Designing an antibody Fv against the Hpt domain-containing protein of Pseudarthrobacter

Target: MIDGVNPQVIQDLGRELNSPHAALRFLTDFLAMLPQRFTRIQSAVAAQDSEDAMDAVLSLKITAAMTGASETEAGCLALQASIKNEDFAVAQIQTRQLGDIVARLNQAAQPFSRAQGSFGPCAERR

Starting Fv, numbered sequentially along each chain: VH: EVQLVESGGGLVQPGGSLRLSCAASGFTISKYDMHWVRQAPGKGLEWVGAIKPEEGRTNYADSVKGRFTISADTSKNTAYLQMNSLRAEDTAVYYCARGFDLLIFDFLNYWGQGTLVTVSS VL: DIQMTQSPSSLSASVGDRVTITCRASQVRIKALAWYQQKPGKAPKLLIYAASNLRSGVPSRFSGSGSGTDFTLTISSLQPEDFATYYCQQPIGYVLTFGQGTKVEIK

A model of the two together, with the target as the first chain:
């Protein structure tokens, strides 16, 4: 159980894919990409590049929704609204708030990520 | 300016092989997911597969698994689709497309103009 | 197995009409739907990503909405250049899946 991830969402995804293994693989990949995705958001907002900022924020928002990372998704939703309105002063504040959310999630995921890091070549389960 | 140019299409007999190339410019393919999508004459779009060139990780549609191989040469900024054991139903225009910098979860933001592969005896 | 079913498969409309195309996913919780436009002999173009977000340069008469299993693409006032085939696409799991397409014709 990872604090900040709703396990029911991952279970539902596993049923949708007819593969619990594929759903766990997706969760593992989401957690591994968190730092990179946040850095892209931070850079795009700092540059006030609306198109790049929107692409970056939606990448994190959508994958957070699909993994049950509800707090991360909500932070992205708020930031999405500010970027859409080109309110980059507010967007910079919201990016810092999202950074705290992502840091907590990354920290809570360390035991899970460590266990998954020794995972061998992908064995597909359907 | 982002551009994708497919090449290598043509006429080939059933059971034959063909290699398609997708030359990319305006970005570095190692930083993005590269996709192949095909469209049979008069039909809809069908995703073929994708590669994440930095990791070499590939995924394929069930219709082509075991017959098609996607690869990339980052030094040439080019992705490839190796098609073996071709069948008549593989006849299509083949597009390459660039996704966002995401896992296998993507929207296809840039497309090439496509190259026609005809599999006919 | 996620399937995408578009409705209608084709439609005829006049310039100025409001056109609505629907896409239904076989399973719930798809929030990442995209819409593409393809004109004859041309590559598809991404219009809308993540259900409701317009790509830069896409005219404002295009809009997307929906959630759960049902998504819509709306053209508020059809223009001559909008005659094309439209595809929905969802990127769930490790595969991309396209709808079968909707052809929009004049008249």
């Amino acid at each position: 159980m990872i604090d900040g991830v709703n396990p029911q969402v991952i279970q539902d995804l596993g049923r949708e894919l007819n593969s619990p293994h594929a759903a766990l693989r997706f969760l593992t990949d989401f957690l591994a990409m968190l730092p990179q995705r946040f850095t892209r958001i931070q850079s795009a907002v700092a540059a006030q590049d609306s198109e790049d900022a929107m692409d970056a924020v939606l990448s994190l928002k959508i994958t957070a929704a699909m993994t049950g990372a509800s707090e991360t998704e909500a932070g992205c939703l708020a930031l999405q609204a500010s970027i859409k309105n080109e309110d980059f002063a507010v967007a910079q504040i919201q990016t810092r708030q999202l950074g705290d959310i992502v840091a907590r999630l990354n920290q809570a995921a360390q035991p899970f990520s460590r266990a998954q890091g020794s995972f061998g070549p992908c064995a597909e389960r359907r | 300016e982002v551009q994708l140019v497919e090449s290598g299409g043509g006429l080939v007999q059933p059971g034959g092989s063909l290699r398609l190339s997708c030359a990319a410019s305006g970005f570095t393919i190692s930083k993005y997911d590269m996709h192949w999508v095909r469209q049979a004459p008069g039909k809809g779009l069908e995703w073929v597969g994708a590669i994440k060139p930095e990791e070499g990780r590939t995924n394929y549609a069930d219709s082509v698994k075991g017959r098609f191989t996607i690869s990339a040469d980052t030094s040439k900024n080019t992705a490839y689709l190796q098609m073996n054991s071709l069948r008549a139903e593989d006849t299509a225009v083949y597009y390459c497309a660039r996704g966002f910098d995401l896992l296998i979860f993507d929207f296809l933001n840039y497309w090439g103009q496509g190259t026609l592969v005809t599999v006919s005896s | 197995d996620i399937q995408m079913t578009q409705s209608p498969s084709s439609l005829s409309a006049s310039v100025g009409d409001r056109v609505t195309i629907t896409c239904r996913a076989s399973q719930v919780r798809i929030k990442a739907l995209a819409w593409y436009q393809q004109k004859p002999g041309k590559a598809p173009k991404l219009l809308i990503y993540a259900a409701s977000n317009l790509r830069s340069g896409v005219p404002s008469r295009f809009s997307g909405s929906g959630s759960g299993t049902d998504f819509t693409l709306t053209i508020s006032s059809l223009q001559p250049e909008d005659f094309a085939t439209y595809y929905c696409q969802q990127p769930i799991g490790y595969v991309l899946t396209f709808g079968q397409g909707t052809k929009v014709e004049i008249k």

All structures and binding outcomes here are computed rather than measured.

1. Predicted affinity after heavy-chain F105L + light-chain R55Y + S56K stands about level with that of the baseline, the starting Fv, which is kept. In CDR-H3, F105 lies against target F26, I62, T63 and M66, whereas the smaller leucine retains only M66. In CDR-L2, Y55 gives up a salt bridge to target E51, but K56 forms one instead, which may compensate.

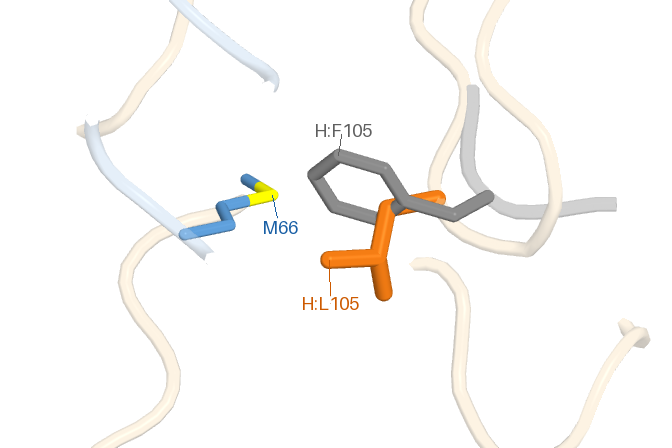
Heavy-chain F105L by target M66, with the old binder laid onto the new pose; in close-ups, old side chains are gray, new ones orange and target residues blue. Dashes in these pictures mark polar contacts in a single prediction; the text follows the consensus of the predictions, so the two can differ.

2. With heavy-chain L102D + light-chain V28N + N53W, the predicted association seems to hold, and the baseline stays. D102 trades packing on target S59 for a salt bridge to R37. N28 hydrogen-bonds to target E16, and W53 rests against target L58 and Q80. The cost of stripping water from polar groups may offset these additions.

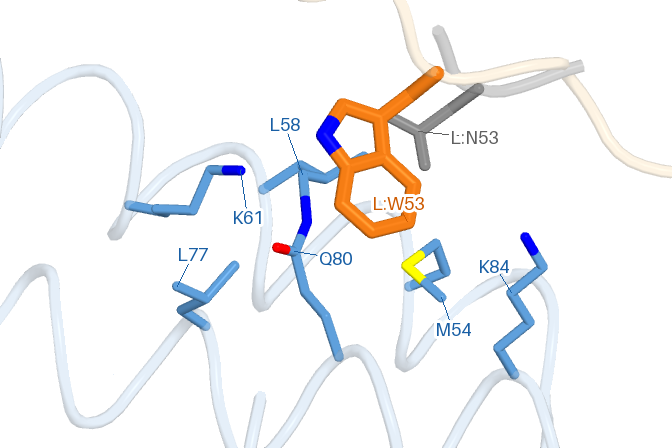
Light-chain N53W with target L58, Q80 and K84.

3. In the heavy-chain D33S + F105Y + F107R mutant, the modelled bond with the target is far stronger, making this the new baseline. F107 packed on target I62; arginine instead pairs with the acidic D55. Y105 settles against target S59 and I62, while position 33 has no steady contact either way. The pose shifts, bringing heavy-chain F100 onto target R40 and A56 and the heavy-chain K31 backbone into a hydrogen bond with R40. The charge pair and the reseating both plausibly help, but no mutation is isolated.

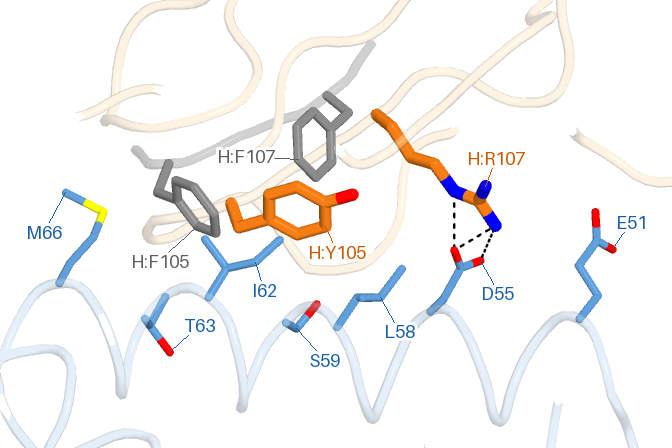
Heavy-chain F105Y + F107R with target D55, S59 and I62.

4. The predicted interaction between the target and the heavy-chain R98H + F100E + Y105K + light-chain Y94Q mutant suffers badly, so the baseline stands. No reliable pose emerges, leaving only the old contacts to interpret. F100, Y105 and Y94 all supplied aromatic packing, the last against target F26. Losing those rings while placing glutamate near target D55 is a plausible cause.

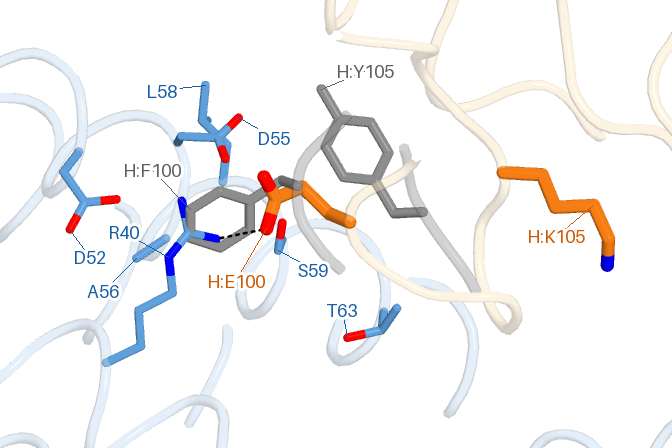
Heavy-chain F100E + Y105K with target R40, D55 and S59.

5. Here's my read on heavy-chain I104G + light-chain R29I + A32Q: probably a loss in predicted affinity, so the baseline remains. I104 covered target F26 and T63, which glycine, lacking a side chain, only grazes. I29 in CDR-L1 loses the salt bridge to target E16, while Q32 keeps alanine's contact with target I62. Either loss could be responsible.

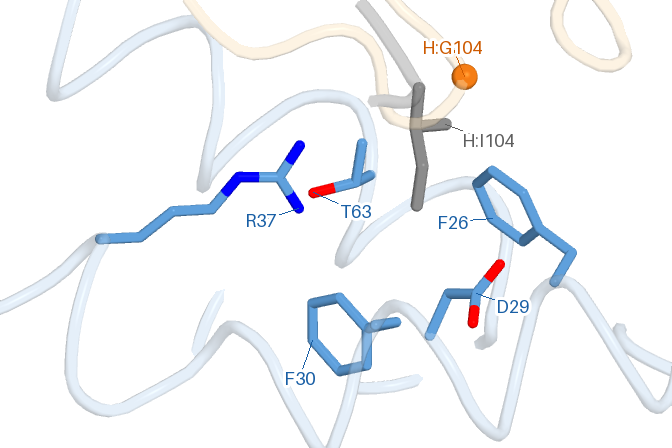
Heavy-chain I104G with target F26 and T63.

6. Computed affinity after heavy-chain E55G + F100N + light-chain R29I falls far below that of the baseline, and the mutant is dropped. E55 hardly engaged the target, but F100 packed against target R40, D55 and A56, and the small, polar asparagine merely brushes S59. The bridge to target E16 goes again, and the pose shifts. R29I is shared with the previous, milder loss, so I suspect the missing ring.

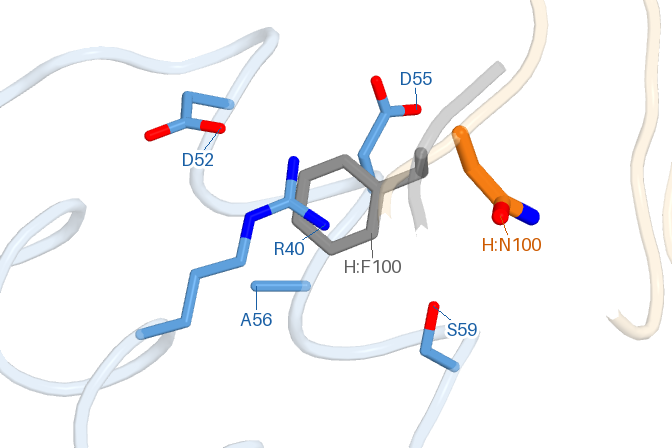
Heavy-chain F100N with target R40, D55 and A56.

7. With heavy-chain E54I + Y105I + light-chain V28P, the modelled association seems to deteriorate sharply, and nothing carries forward. Positions 54 and 28 make little or no contact before or after. I105 keeps target I62 but loses S59, and light-chain Y94 leaves target F26. These modest changes do not fully explain so large a drop.

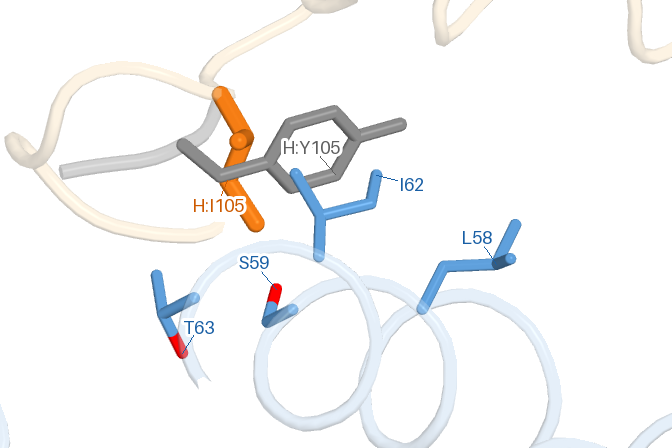
Heavy-chain Y105I with target S59 and I62.

8. In the heavy-chain Y32W + light-chain Q27W + R29K + Y94K mutant, the predicted bond is weaker than in the baseline, which stays. W32 loses tyrosine's hydrogen bond to target D52. K94 gives up packing on target F26 and a hydrogen bond to D29, and K29 scarcely reaches target E16 despite keeping its charge. New packing of W27 on target L17 apparently cannot make up the difference.

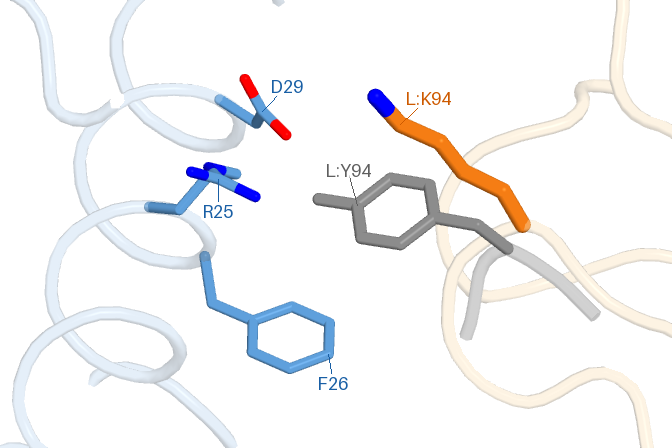
Light-chain Y94K with target R25, F26 and D29.

9. The computed interaction between the target and the heavy-chain D101K + Y110N + light-chain R29H mutant suffers, leaving the baseline in place. D101 paired with target R37 and hydrogen-bonded to S59; lysine does neither and may be repelled by R37. N110 loses tyrosine's hold on target E51. H29 exchanges the salt bridge to target E16 for a hydrogen bond, and the pose shifts.

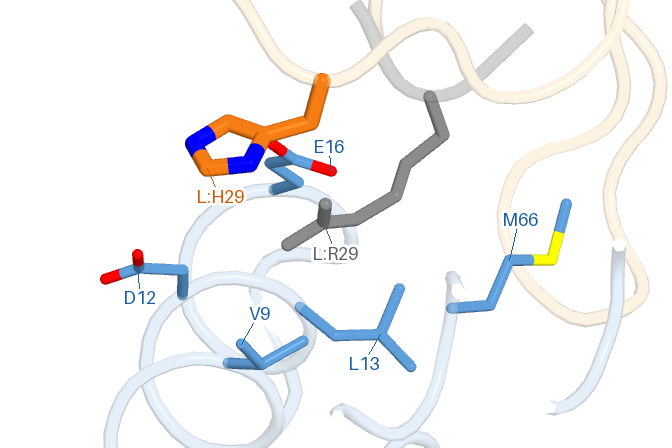
Light-chain R29H with target D12 and E16.

10. My read on heavy-chain L103N + I104E + light-chain A50H + I92F is a probable large loss in predicted affinity, so the baseline is retained. The mutant has no dependable pose. Previously L103 lay against target D29 and M33, and I104 against F26 and T63, so polar replacements likely suit this largely nonpolar patch poorly. The bulkier H50 and F92 might also crowd target L58 and M66.

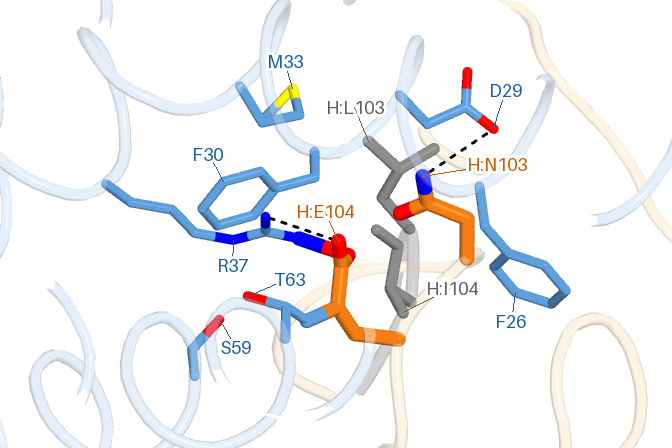
Heavy-chain L103N + I104E with target F26, D29, M33 and T63.

11. Predicted affinity after heavy-chain I104P + N109Q + light-chain G93L stands above that of the baseline, and all three mutations carry forward. P104 keeps target F26 and T63 and adds M66; unlike glycine or glutamate, it offers a nonpolar ring and may stiffen the loop. L93 packs against target L17 and F26, where glycine had little to offer. The longer Q109 hydrogen-bonds to target E51, whose salt-bridge partner switches from light-chain R55 to heavy-chain R98. The credit cannot be divided.

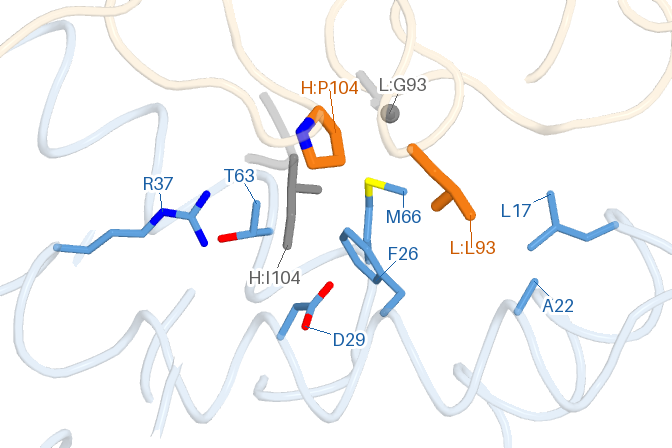
Heavy-chain I104P + light-chain G93L with target L17, F26, T63 and M66.

12. With heavy-chain M34I + K52Y + D106G + light-chain A51V, the predicted association seems to improve, and this becomes the baseline. None of the new residues steadily contacts the target. However, K52 sat near target R40, so tyrosine may relieve repulsion between like charges. Heavy-chain L102 gains packing on target M33 and light-chain Y94 regains F26, perhaps through changes in loop shape.

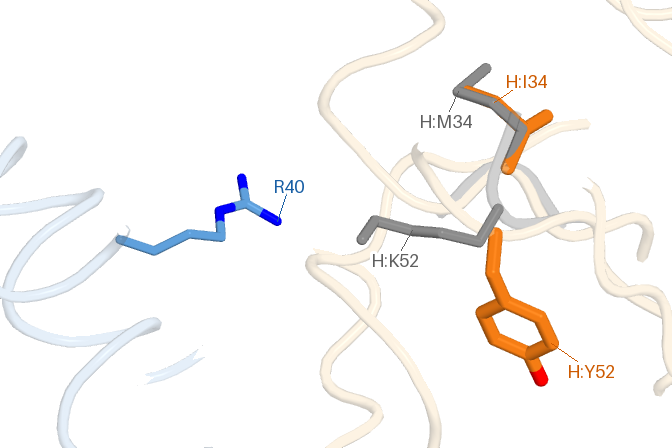
Heavy-chain M34I + K52Y with target R40.

13. In the heavy-chain F100L + L102Q + light-chain R29K + A32E mutant, the modelled bond is far weaker, and the baseline stays. Of the target residues F100 covered, R40, D52, D55 and A56, leucine keeps only D55, suggesting that being nonpolar is not enough here. Q102 retains target M33 but loses a backbone hydrogen bond to R37. K29 and E32 still meet target E16 and I62, respectively, while heavy-chain Y32 loses target D52.

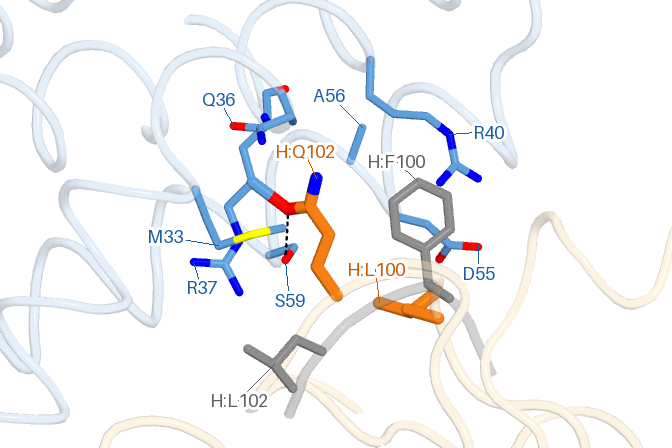
Heavy-chain F100L + L102Q with target M33, R37, R40 and D55.

14. The predicted interaction between the target and the heavy-chain R107V + light-chain Q27N + N53E mutant suffers, so it is set aside. Valine cannot keep arginine's salt bridge to target D55, and heavy-chain K31 and Y32 lose target R40 and D52. E53 gains bonds to target Q80 and K84, and N27 to the backbone of target E16, but these peripheral additions seem worth less than what is lost.

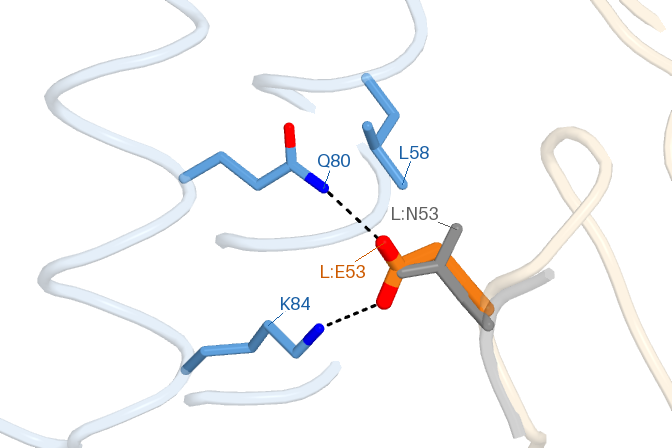
Light-chain N53E with target Q80 and K84.

15. I read heavy-chain K31Q + Y105L + light-chain R29V as probably a loss in predicted affinity, and the baseline is kept. Q31 preserves the backbone hydrogen bond to target R40. L105 still packs on target L58, S59 and I62, but has no hydroxyl to bond with D55, as Y105 does in this baseline. V29 only skims target E16, and the bridge from heavy-chain R98 to target E51 disappears. Any of these losses could contribute.

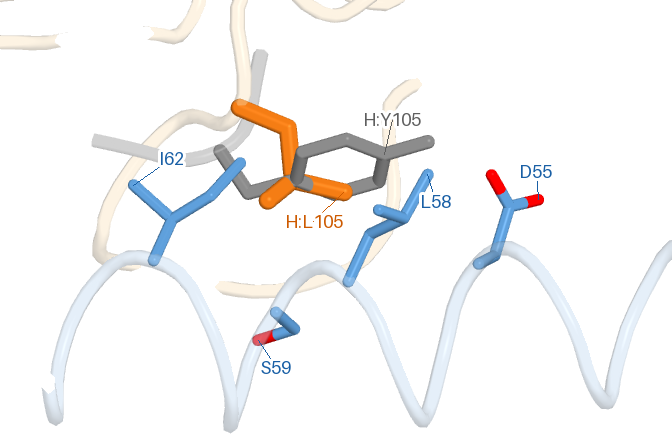
Heavy-chain Y105L with target D55, L58, S59 and I62.

The best design is mutant 12, predicted to bind far better than the start, with a confidently modelled interface. It carries heavy-chain D33S + M34I + K52Y + I104P + F105Y + D106G + F107R + N109Q and light-chain A51V + G93L.

Final Fv: VH: EVQLVESGGGLVQPGGSLRLSCAASGFTISKYSIHWVRQAPGKGLEWVGAIYPEEGRTNYADSVKGRFTISADTSKNTAYLQMNSLRAEDTAVYYCARGFDLLPYGRLQYWGQGTLVTVSS VL: DIQMTQSPSSLSASVGDRVTITCRASQVRIKALAWYQQKPGKAPKLLIYAVSNLRSGVPSRFSGSGSGTDFTLTISSLQPEDFATYYCQQPILYVLTFGQGTKVEIK

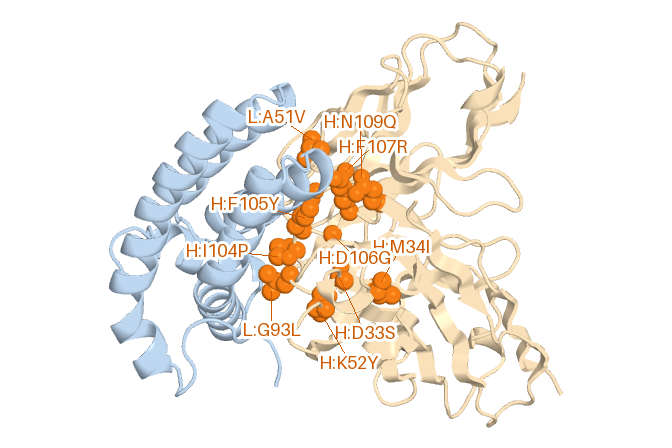
The final complex, with the target pale blue, the binder pale orange and side chains that differ from the start as orange spheres.

The predictions favor an interface carried by CDR-H3, although mutations always come in groups, so preferences at single positions are inferences. On the heavy chain, they favor aromatic F100 across target R40, D52, D55 and A56, and Y105 combining packing on L58, S59 and I62 with a hydrogen bond to D55. Heavy-chain R107 and R98 complement target D55 and E51, and acidic D101 complements R37. Heavy-chain Y32 and Y110 bond to target D52 and E51.

Around target L17, F26, T63 and M66, the predictions favor nonpolar surface from heavy-chain P104 and light-chain L93 and Y94. Light-chain R29 beside target E16 seems worth keeping, since every mutant replacing it fares worse. They disfavor removing the rings at heavy-chain 100 and 105, glycine or glutamate at heavy-chain 104, positive charge near target R37 or R40, and trading central contacts for peripheral ones.